# Minibinder variants against a Microbacterium IrrE N-terminal-like domain

A helical tyrosine, flanked by leucine, valine and phenylalanine side chains, marked a largely hydrophobic site on the IrrE N-terminal-like domain-containing protein from Microbacterium. A 93-residue minibinder was varied against this site. All structures and changes in binding described here were computed, not measured.

Target sequence: MQSKILKLYEMLDALGVSVEFVDLPPDDDGEYDHDTRVLKVQHDLLFRRYVSTLAHETCHAIYGDVKSKFGPVNAKQERRADEWAALFLIGLDDYRREEGRHDGHVDAMAIALNVTVDLIDAFRRILLRVGDTVYVAPKMGAGEFHARVEVA

Starting binder: SLKDKALEAQEKVKNQNSPAGKVAKKVVKQVVDVLDAIEKEGIDLWIGPAFFTYANLNKAIEFAKAANDKVVLSALEKARKAIRKAIDRWREQ

Here is the predicted structure of the unmutated complex.
Amino acid sequence: MQSKILKLYEMLDALGVSVEFVDLPPDDDGEYDHDTRVLKVQHDLLFRRYVSTLAHETCHAIYGDVKSKFGPVNAKQERRADEWAALFLIGLDDYRREEGRHDGHVDAMAIALNVTVDLIDAFRRILLRVGDTVYVAPKMGAGEFHARVEVA
Amino acid sequence: SLKDKALEAQEKVKNQNSPAGKVAKKVVKQVVDVLDAIEKEGIDLWIGPAFFTYANLNKAIEFAKAANDKVVLSALEKARKAIRKAIDRWREQ
Repeated sequence: MQSKILKLYEMLDALGVSVEFVDLPPDDDGEYDHDTRVLKVQHDLLFRRYVSTLAHETCHAIYGDVKSKFGPVNAKQERRADEWAALFLIGLDDYRREEGRHDGHVDAMAIALNVTVDLIDAFRRILLRVGDTVYVAPKMGAGEFHARVEVA
Repeated sequence: SLKDKALEAQEKVKNQNSPAGKVAKKVVKQVVDVLDAIEKEGIDLWIGPAFFTYANLNKAIEFAKAANDKVVLSALEKARKAIRKAIDRWREQ
């Protein structure tokens, strides 16, 4: 988990994204604004919410997501961000082990895999989507981005 | 204390005005502030800022290495050791 967090910060730096820990509304764990390239994180998140939020918002930065006036566009962006974060943070072998240990109970799996329930649900959606076809290995995310890296 | 080690690093860079020294002043101050918050409020609410600070230290260290700035590099490595120890203590609980 620690090396994955450091890789997320390397990706954000390469994309020219600044990170801020701020006091957000109670229901808001994080926000990414592509116009300013500022990624905001709620300042007092416990670890599972912190790491899940950081990965989720990093996906918005990688894809350059901007809020649309069309709700279905926003919903697709949010679904992609959860799926990207799930693939980035969760190993398939770890998922299978914890699914077996906890009889598929998502709350227990989320604690054991050190992520939010939303990311467990996203990982499961990916597996169900590819279940009758060739298994797709989790992507490393932004490894294909070569954006300019500025030294601060 | 871990904060005391970061304060020693801060003292080492206070008069370092090279490009690497200016970056180091900002990052070492961040280390001191985060470790102070950890002492007062615990690591659980500050784990996010601790990881962010560690990432900033890694970047500052690479800059100091490229600049061959041994004084700044030594201070940054001291500060990194302090914040890393806080993260390690949290991980081992």

That tyrosine was target Y9. The binder laid helix 3 across it, with the preceding loop and helix 4 adding contacts nearby. Mutations always refer to the binder, and each variant was built on and compared with the running best, initially the starting binder.

## Variant 1: I47E and K59N

In helix 3, I47 lay against target F47, and K59 formed a salt bridge with target D13. If I47E with K59N is tested, it should come out far behind the running best. No reliable complex emerged. A charge beside a phenyl ring and the loss of an ion pair could each have been responsible.

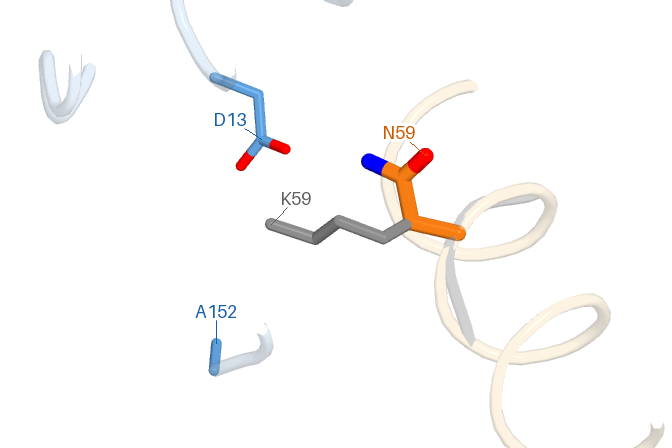
K59N laid onto the earlier pose near target D13 and A152, with the old side chain gray, the new one orange and target residues blue. Each close-up shows one of several predicted models, with close polar atoms joined by dashes; only those that persist from model to model count as bonds in the text.

## Variant 2: G48Y and R91I

G48 in helix 3 grazed target Y9, F21 and Y50, while R91 in helix 4 hydrogen-bonded to target Q2. The predicted binding call for G48Y with R91I was a large loss. The binder could not be placed with confidence. Tyrosine may have crowded a spot where glycine let the helix approach closely, though isoleucine also gave up a hydrogen-bonding side chain.

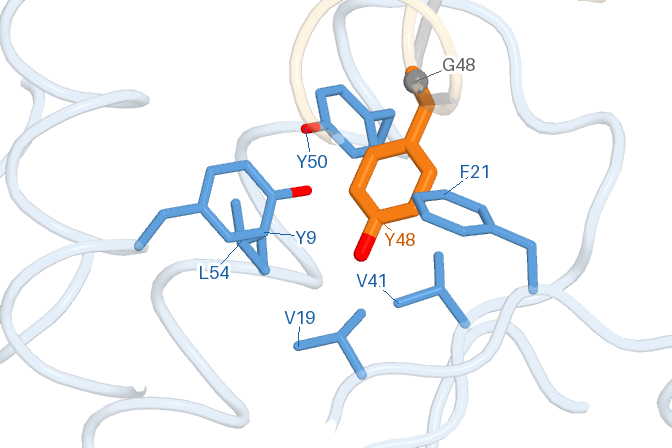
G48Y laid onto the earlier pose, among target Y9, V19, F21 and Y50.

## Variant 3: F63I and R91Y

F63 in helix 3 had no lasting contact with the target, and R91 hydrogen-bonded to target Q2. Per the model, F63I with R91Y probably boosted affinity. Y91 rested against target Q2, while I63 stayed out of the interface. The ring may have offered the glutamine a better packing surface, but neither mutation was tried alone. Both were carried forward.

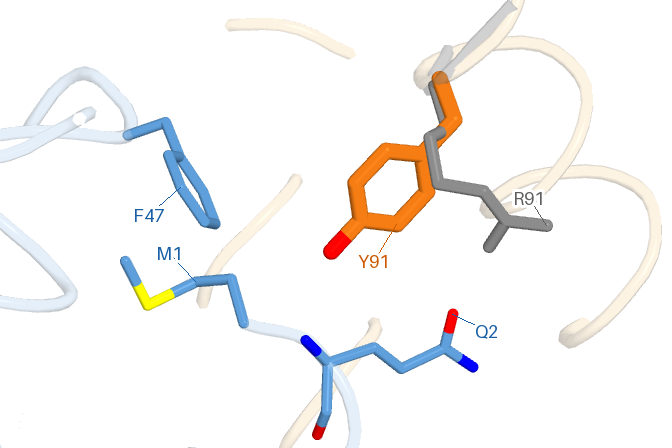
R91Y beside target M1, Q2 and F47.

## Variant 4: L45K

Binder L45, in the loop before helix 3, touched target D44. If L45K is tested, it should come out about level with the running best. K45 touched the same aspartate without forming a salt bridge, and binder K59 lost its packing against target D13. The nearby opposite charge apparently added little, and the mutation was not kept.

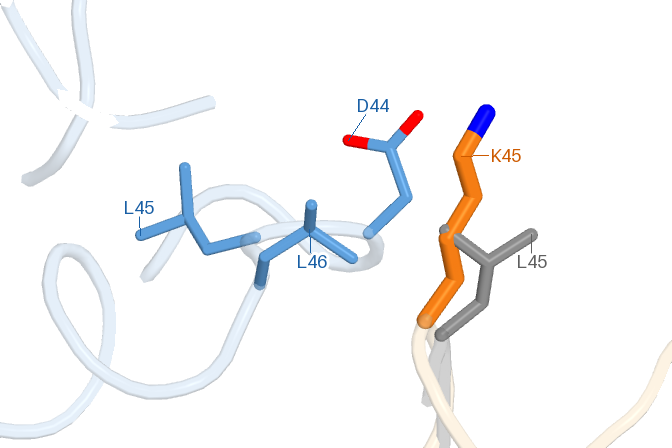
Binder L45K beside target D44, L45 and L46.

## Variant 5: F51R and Y91F

F51 in helix 3 nestled among target Q2, I5, F47 and Y50, and Y91 leaned on target Q2. The computed binding call for F51R with Y91F was a large loss. There was no dependable pose to inspect. Arginine's charge probably suited this mostly hydrophobic pocket poorly, although the missing hydroxyl at position 91 may also have mattered.

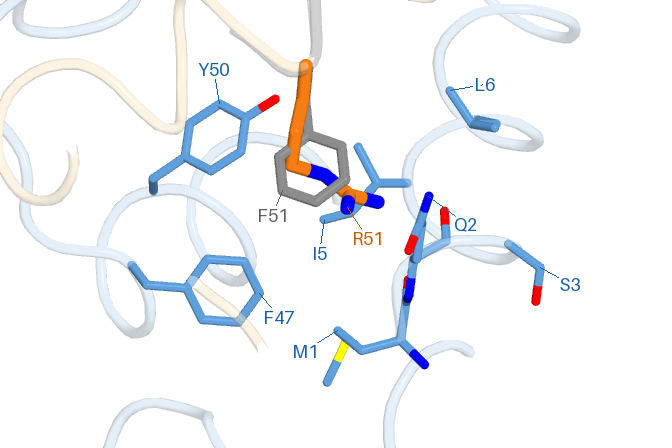
F51R laid onto the earlier pose, near target Q2, I5, F47 and Y50.

## Variant 6: I87Q and W90I

In helix 4, I87 only brushed target Q2, whereas W90 lay against target F47. Per the model, I87Q with W90I probably lowered affinity sharply. No convincing bound arrangement was found. Isoleucine may have been too small to replace the indole against F47, and a polar residue at position 87 may have disturbed the binder's own packing.

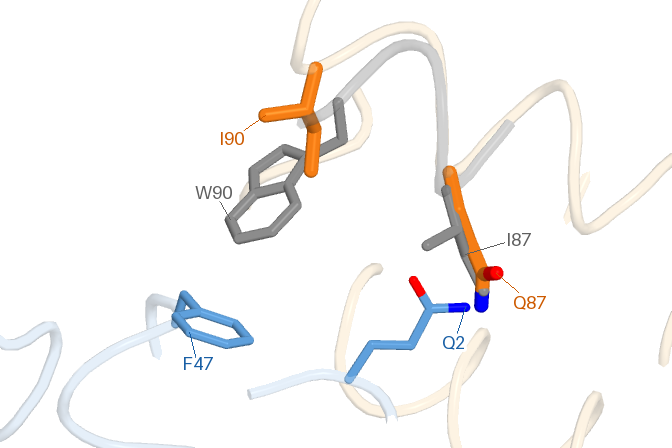
W90I and I87Q laid onto the earlier pose, with target Q2 and F47.

## Variant 7: I87M and D88L

I87 and D88, neighbors in helix 4, both made only glancing contact with target Q2. If I87M with D88L is tested, it should fall far behind the running best. The binder's placement became uncertain. Such marginal contacts did not explain so large a loss.

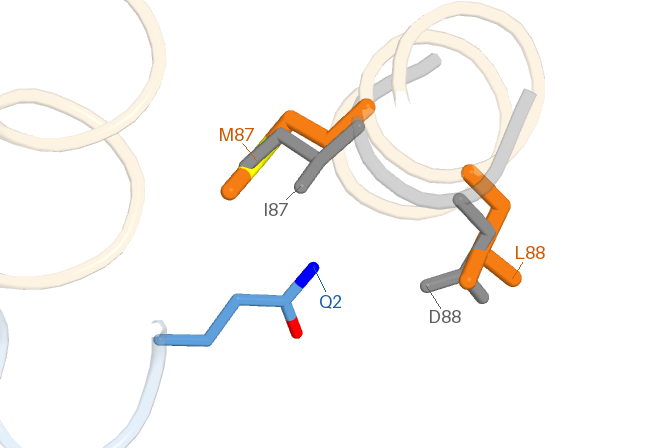
I87M and D88L near target Q2.

## Variant 8: D44F and K59F

Binder D44, in the loop, skimmed target L45 and L46, and K59 paired with target D13. The modelled binding call for D44F with K59F was a heavy loss, with no trustworthy pose. As in variant 1, removing the charge opposite D13 was a plausible cause, but again it came with another mutation.

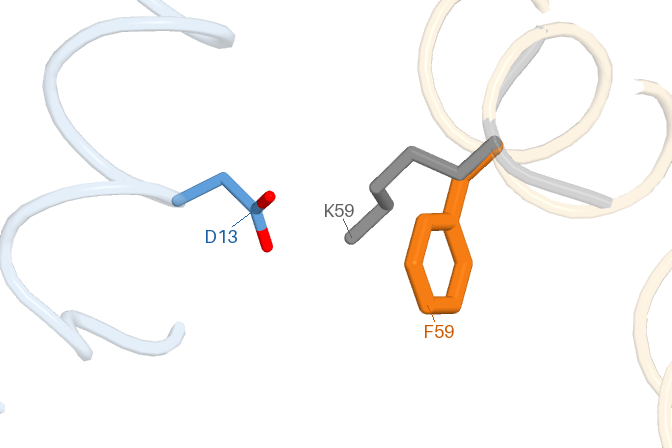
K59F laid onto the earlier pose, opposite target D13.

## Variant 9: F51L and Y91F

F51 contacted target Q2, I5, F47 and Y50, and Y91 contacted target Q2. Per the model, F51L with Y91F probably cut affinity substantially. L51 reached only target I5. F91 spread over target M1, Q2 and F47, binder L45 met target L46, and binder I87 met target Q2. These peripheral additions apparently could not offset the lost pocket contacts, the lost hydroxyl, or both.

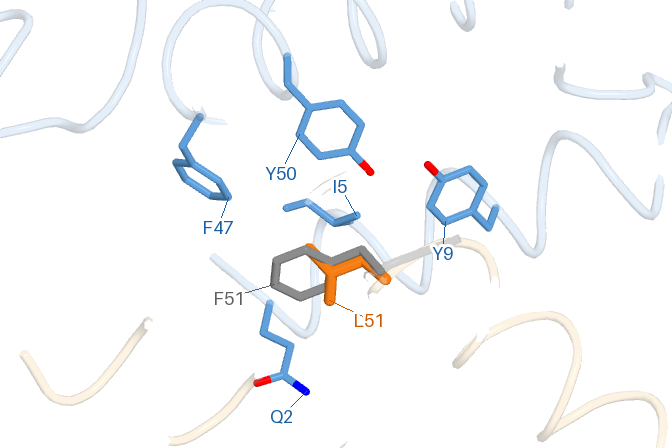
F51L among target Q2, I5, Y9, F47 and Y50.

## Variant 10: L45K and F52Y

Binder L45 touched target D44, and F52 in helix 3 lay across target Y9 and the strand residues V19 and F21. If L45K with F52Y is tested, it should come out ahead of the running best. Both new residues kept those contacts, and Y52 added a hydrogen bond to the backbone of target V19. Since L45K alone had been neutral, the tyrosine seemed the likelier contributor in this background. Both mutations were carried forward.

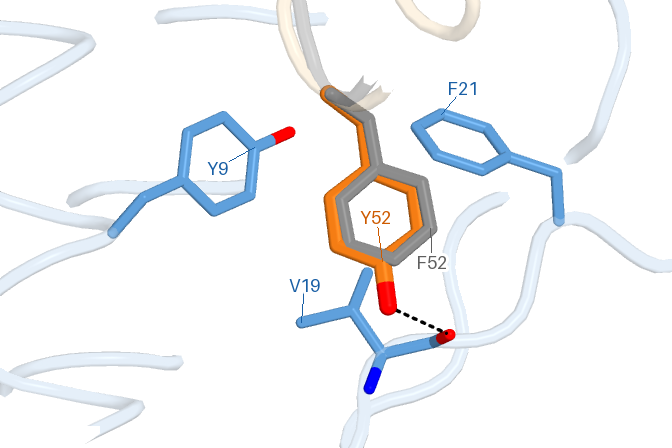
F52Y against target Y9, V19 and F21.

## Variant 11: F51L and Y52F

F51 occupied the pocket of target Q2, I5, F47 and Y50, while Y52 covered target Y9, V19 and F21 and bonded to the V19 backbone. The predicted binding call for F51L with Y52F was a large loss. The binder adopted a different pose, in which neither new residue held a steady contact. The leucine, shared with variant 9, was the stronger suspect.

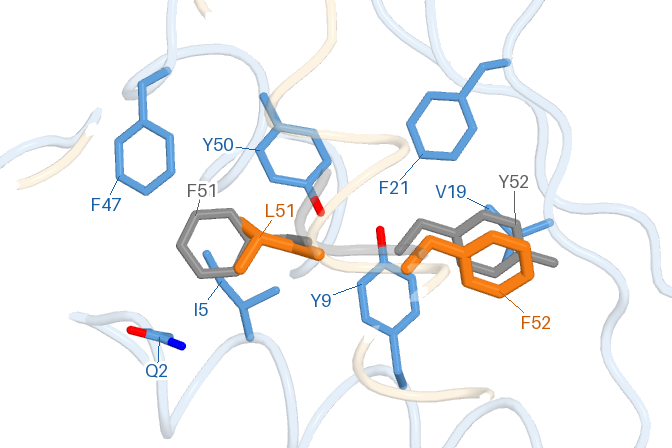
Y52F and F51L with target Q2, I5, Y9, V19, F21, F47 and Y50.

## Variant 12: F51D

The ring of F51 sat between target Q2, I5, F47 and Y50. Per the model, F51D alone probably lowered affinity greatly. D51 hydrogen-bonded to target Q2 and touched I5 but no longer reached the aromatic residues, while binder Y91 picked up target F47. The cost of partly burying a carboxylate likely outweighed the new bond.

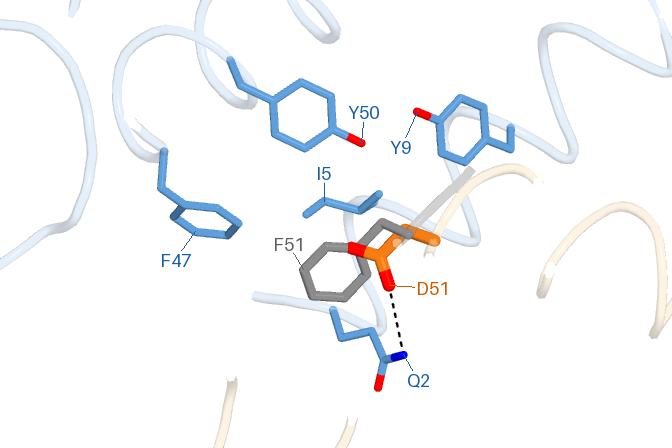
F51D among target Q2, I5, Y9, F47 and Y50.

## Variant 13: G48L and F51V

G48 lay just within reach of target Y9, F21 and Y50, and F51 filled the adjoining pocket. If G48L with F51V is tested, it should finish far behind the running best. The binder moved to another surface, with L48 on target E83, W84 and L87, and V51 on target F145. Bulk at position 48 may have blocked the original fit, as suspected in variant 2, though valine also lacks the ring and is a poor helix former.

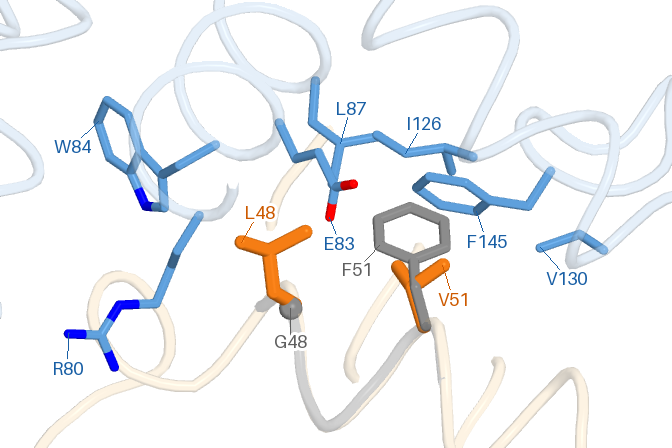
F51V and G48L, with the old binder laid onto the new pose near target E83, W84, L87 and F145.

## Variant 14: F51Y and R84Q

F51 touched target Q2, I5, F47 and Y50, and R84 in helix 4 hydrogen-bonded to target Q2. The computed binding call for F51Y with R84Q was a gain. Y51 kept the same neighbors and Q84 kept the hydrogen bond, while binder Y91 slipped off Q2. The contacts did not explain the improvement or show which mutation supplied it. Both were carried forward.

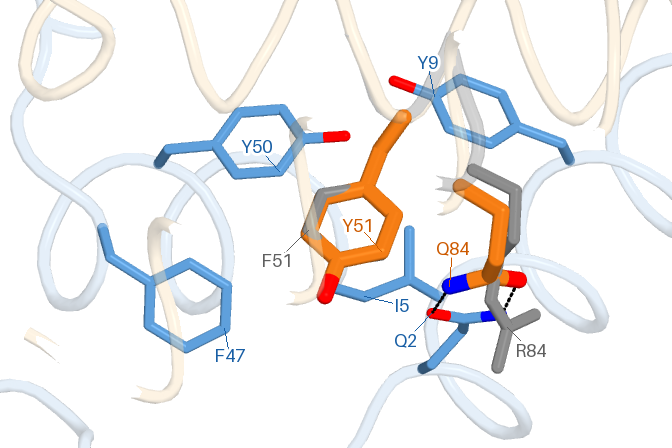
F51Y and R84Q with target Q2, I5, Y9, F47 and Y50.

## Variant 15: Y52F

Y52 rested on target Y9, V19 and F21, although its hydrogen bond to the V19 backbone was absent from the running best's model. Per the model, Y52F probably did not alter affinity appreciably. F52 made the same contacts, suggesting that the ring did most of the work and the hydroxyl was dispensable here. Y52 stayed.

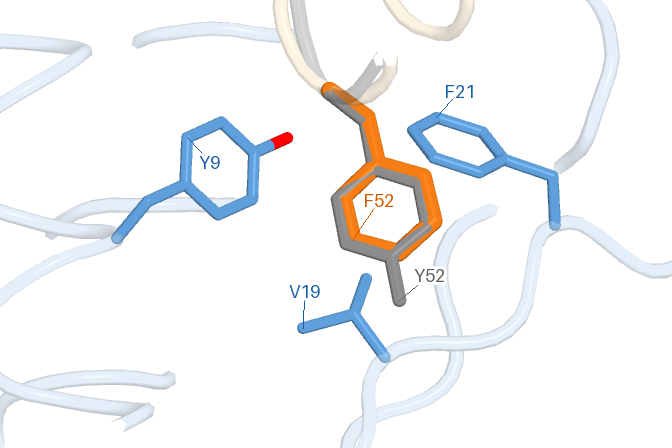
Y52F against target Y9, V19 and F21.

## Variant 16: Y51S

Y51 was surrounded by target Q2, I5, F47 and Y50. If Y51S is tested, it should come out roughly even with the running best. S51 touched only target Y50, but binder Y91 now lay against target Q2 and F47 and hydrogen-bonded to the Q2 backbone. That may have compensated for the missing ring, and a small, neutral serine brought no charge into the pocket. The earlier replacements had been made in other backgrounds, which limited comparison. Y51 was retained.

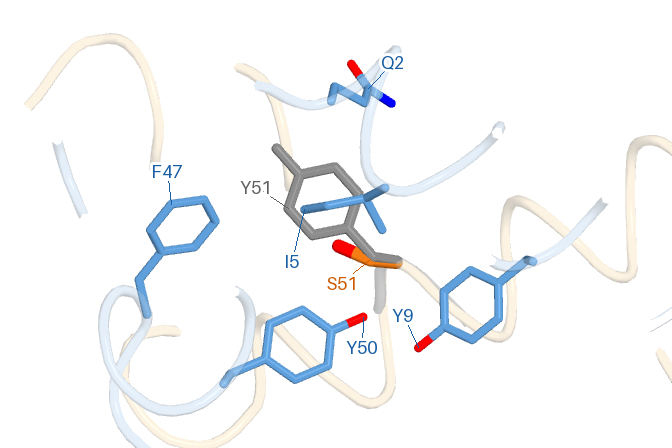
Y51S among target Q2, I5, Y9, F47 and Y50.

## Variant 17: Y54L

Y54 in helix 3 leaned on target L6. The modelled binding call for Y54L was a gain. Binder L54 kept that contact and also reached target Q2. A compact aliphatic side chain probably fitted this face of the target helix better than a long, flat ring. The mutation was carried forward.

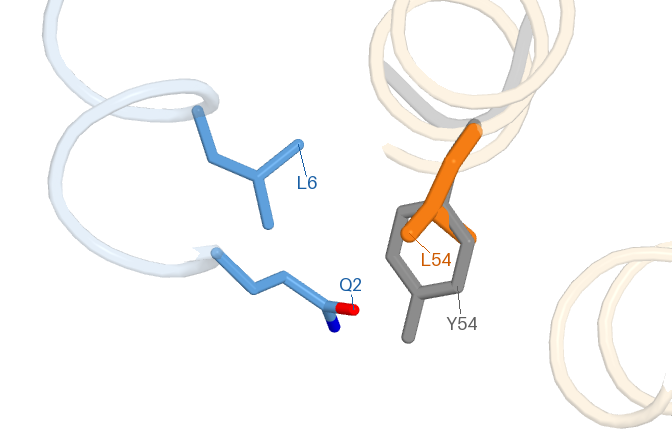
Y54L beside target Q2 and L6.

## Variant 18: A55L and K59H

A55 in helix 3 sat against target Y9, and K59 made the salt bridge with target D13. Per the model, A55L with K59H probably lowered affinity steeply. No well-defined complex resulted. Leucine may have been too large for the space over Y9, and histidine, shorter and mostly uncharged, would be a poor substitute for lysine in an ion pair.

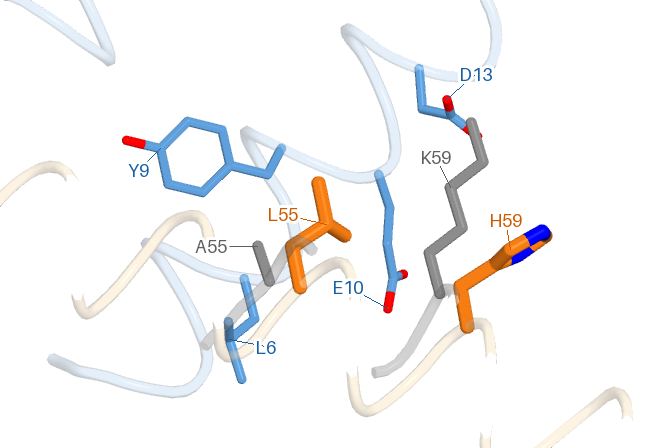
A55L and K59H near target L6, Y9, E10 and D13.

## The resulting design

Variant 17 was the best overall. It carried L45K, F51Y, F52Y, Y54L, F63I, R84Q and R91Y, and was predicted to bind far better than the starting binder, with a confidently modelled interface.

Final binder: SLKDKALEAQEKVKNQNSPAGKVAKKVVKQVVDVLDAIEKEGIDKWIGPAYYTLANLNKAIEIAKAANDKVVLSALEKARKAIQKAIDRWYEQ

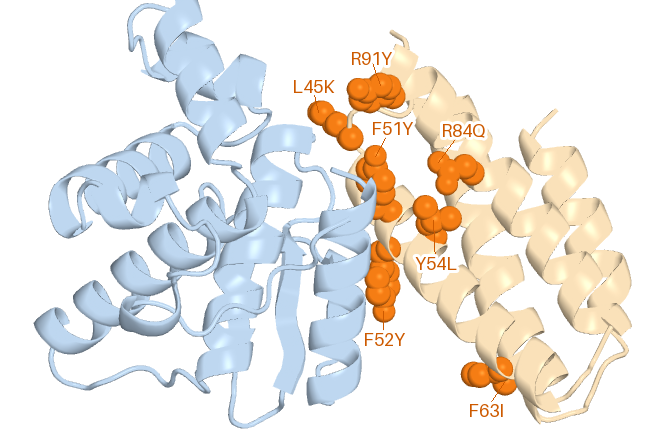
The whole final complex, with the target pale blue, the binder pale orange and side chains that differ from the start as orange spheres.

## What the target wants from a binder

The predictions favored an interface carried by binder helix 3. Position 52 suited an aromatic ring over target Y9, V19 and F21, with tyrosine offering an optional backbone hydrogen bond. Position 51 suited tyrosine or phenylalanine among target Q2, I5, F47 and Y50, though serine was tolerated in a late background. At position 54, leucine against target Q2 and L6 gave the only gain traced to a lone mutation.

Around this core, the favored designs kept small G48 and A55 near target Y9, P49 on target F21, hydrophobic I47 and W90 on target F47, and a positive K59 opposite target D13. Support for these was indirect, since P49 was never varied and the others changed only in pairs. Binder Q84 supplied a hydrogen bond to target Q2, Y91 contacted Q2 in some models, and binder position 45 accepted leucine or lysine.

The predictions argued most directly against aspartate at position 51. Arginine, leucine or valine there also accompanied large predicted losses, as did added bulk at 48 or 55, a charge at 47, and replacement of K59, I87 or W90.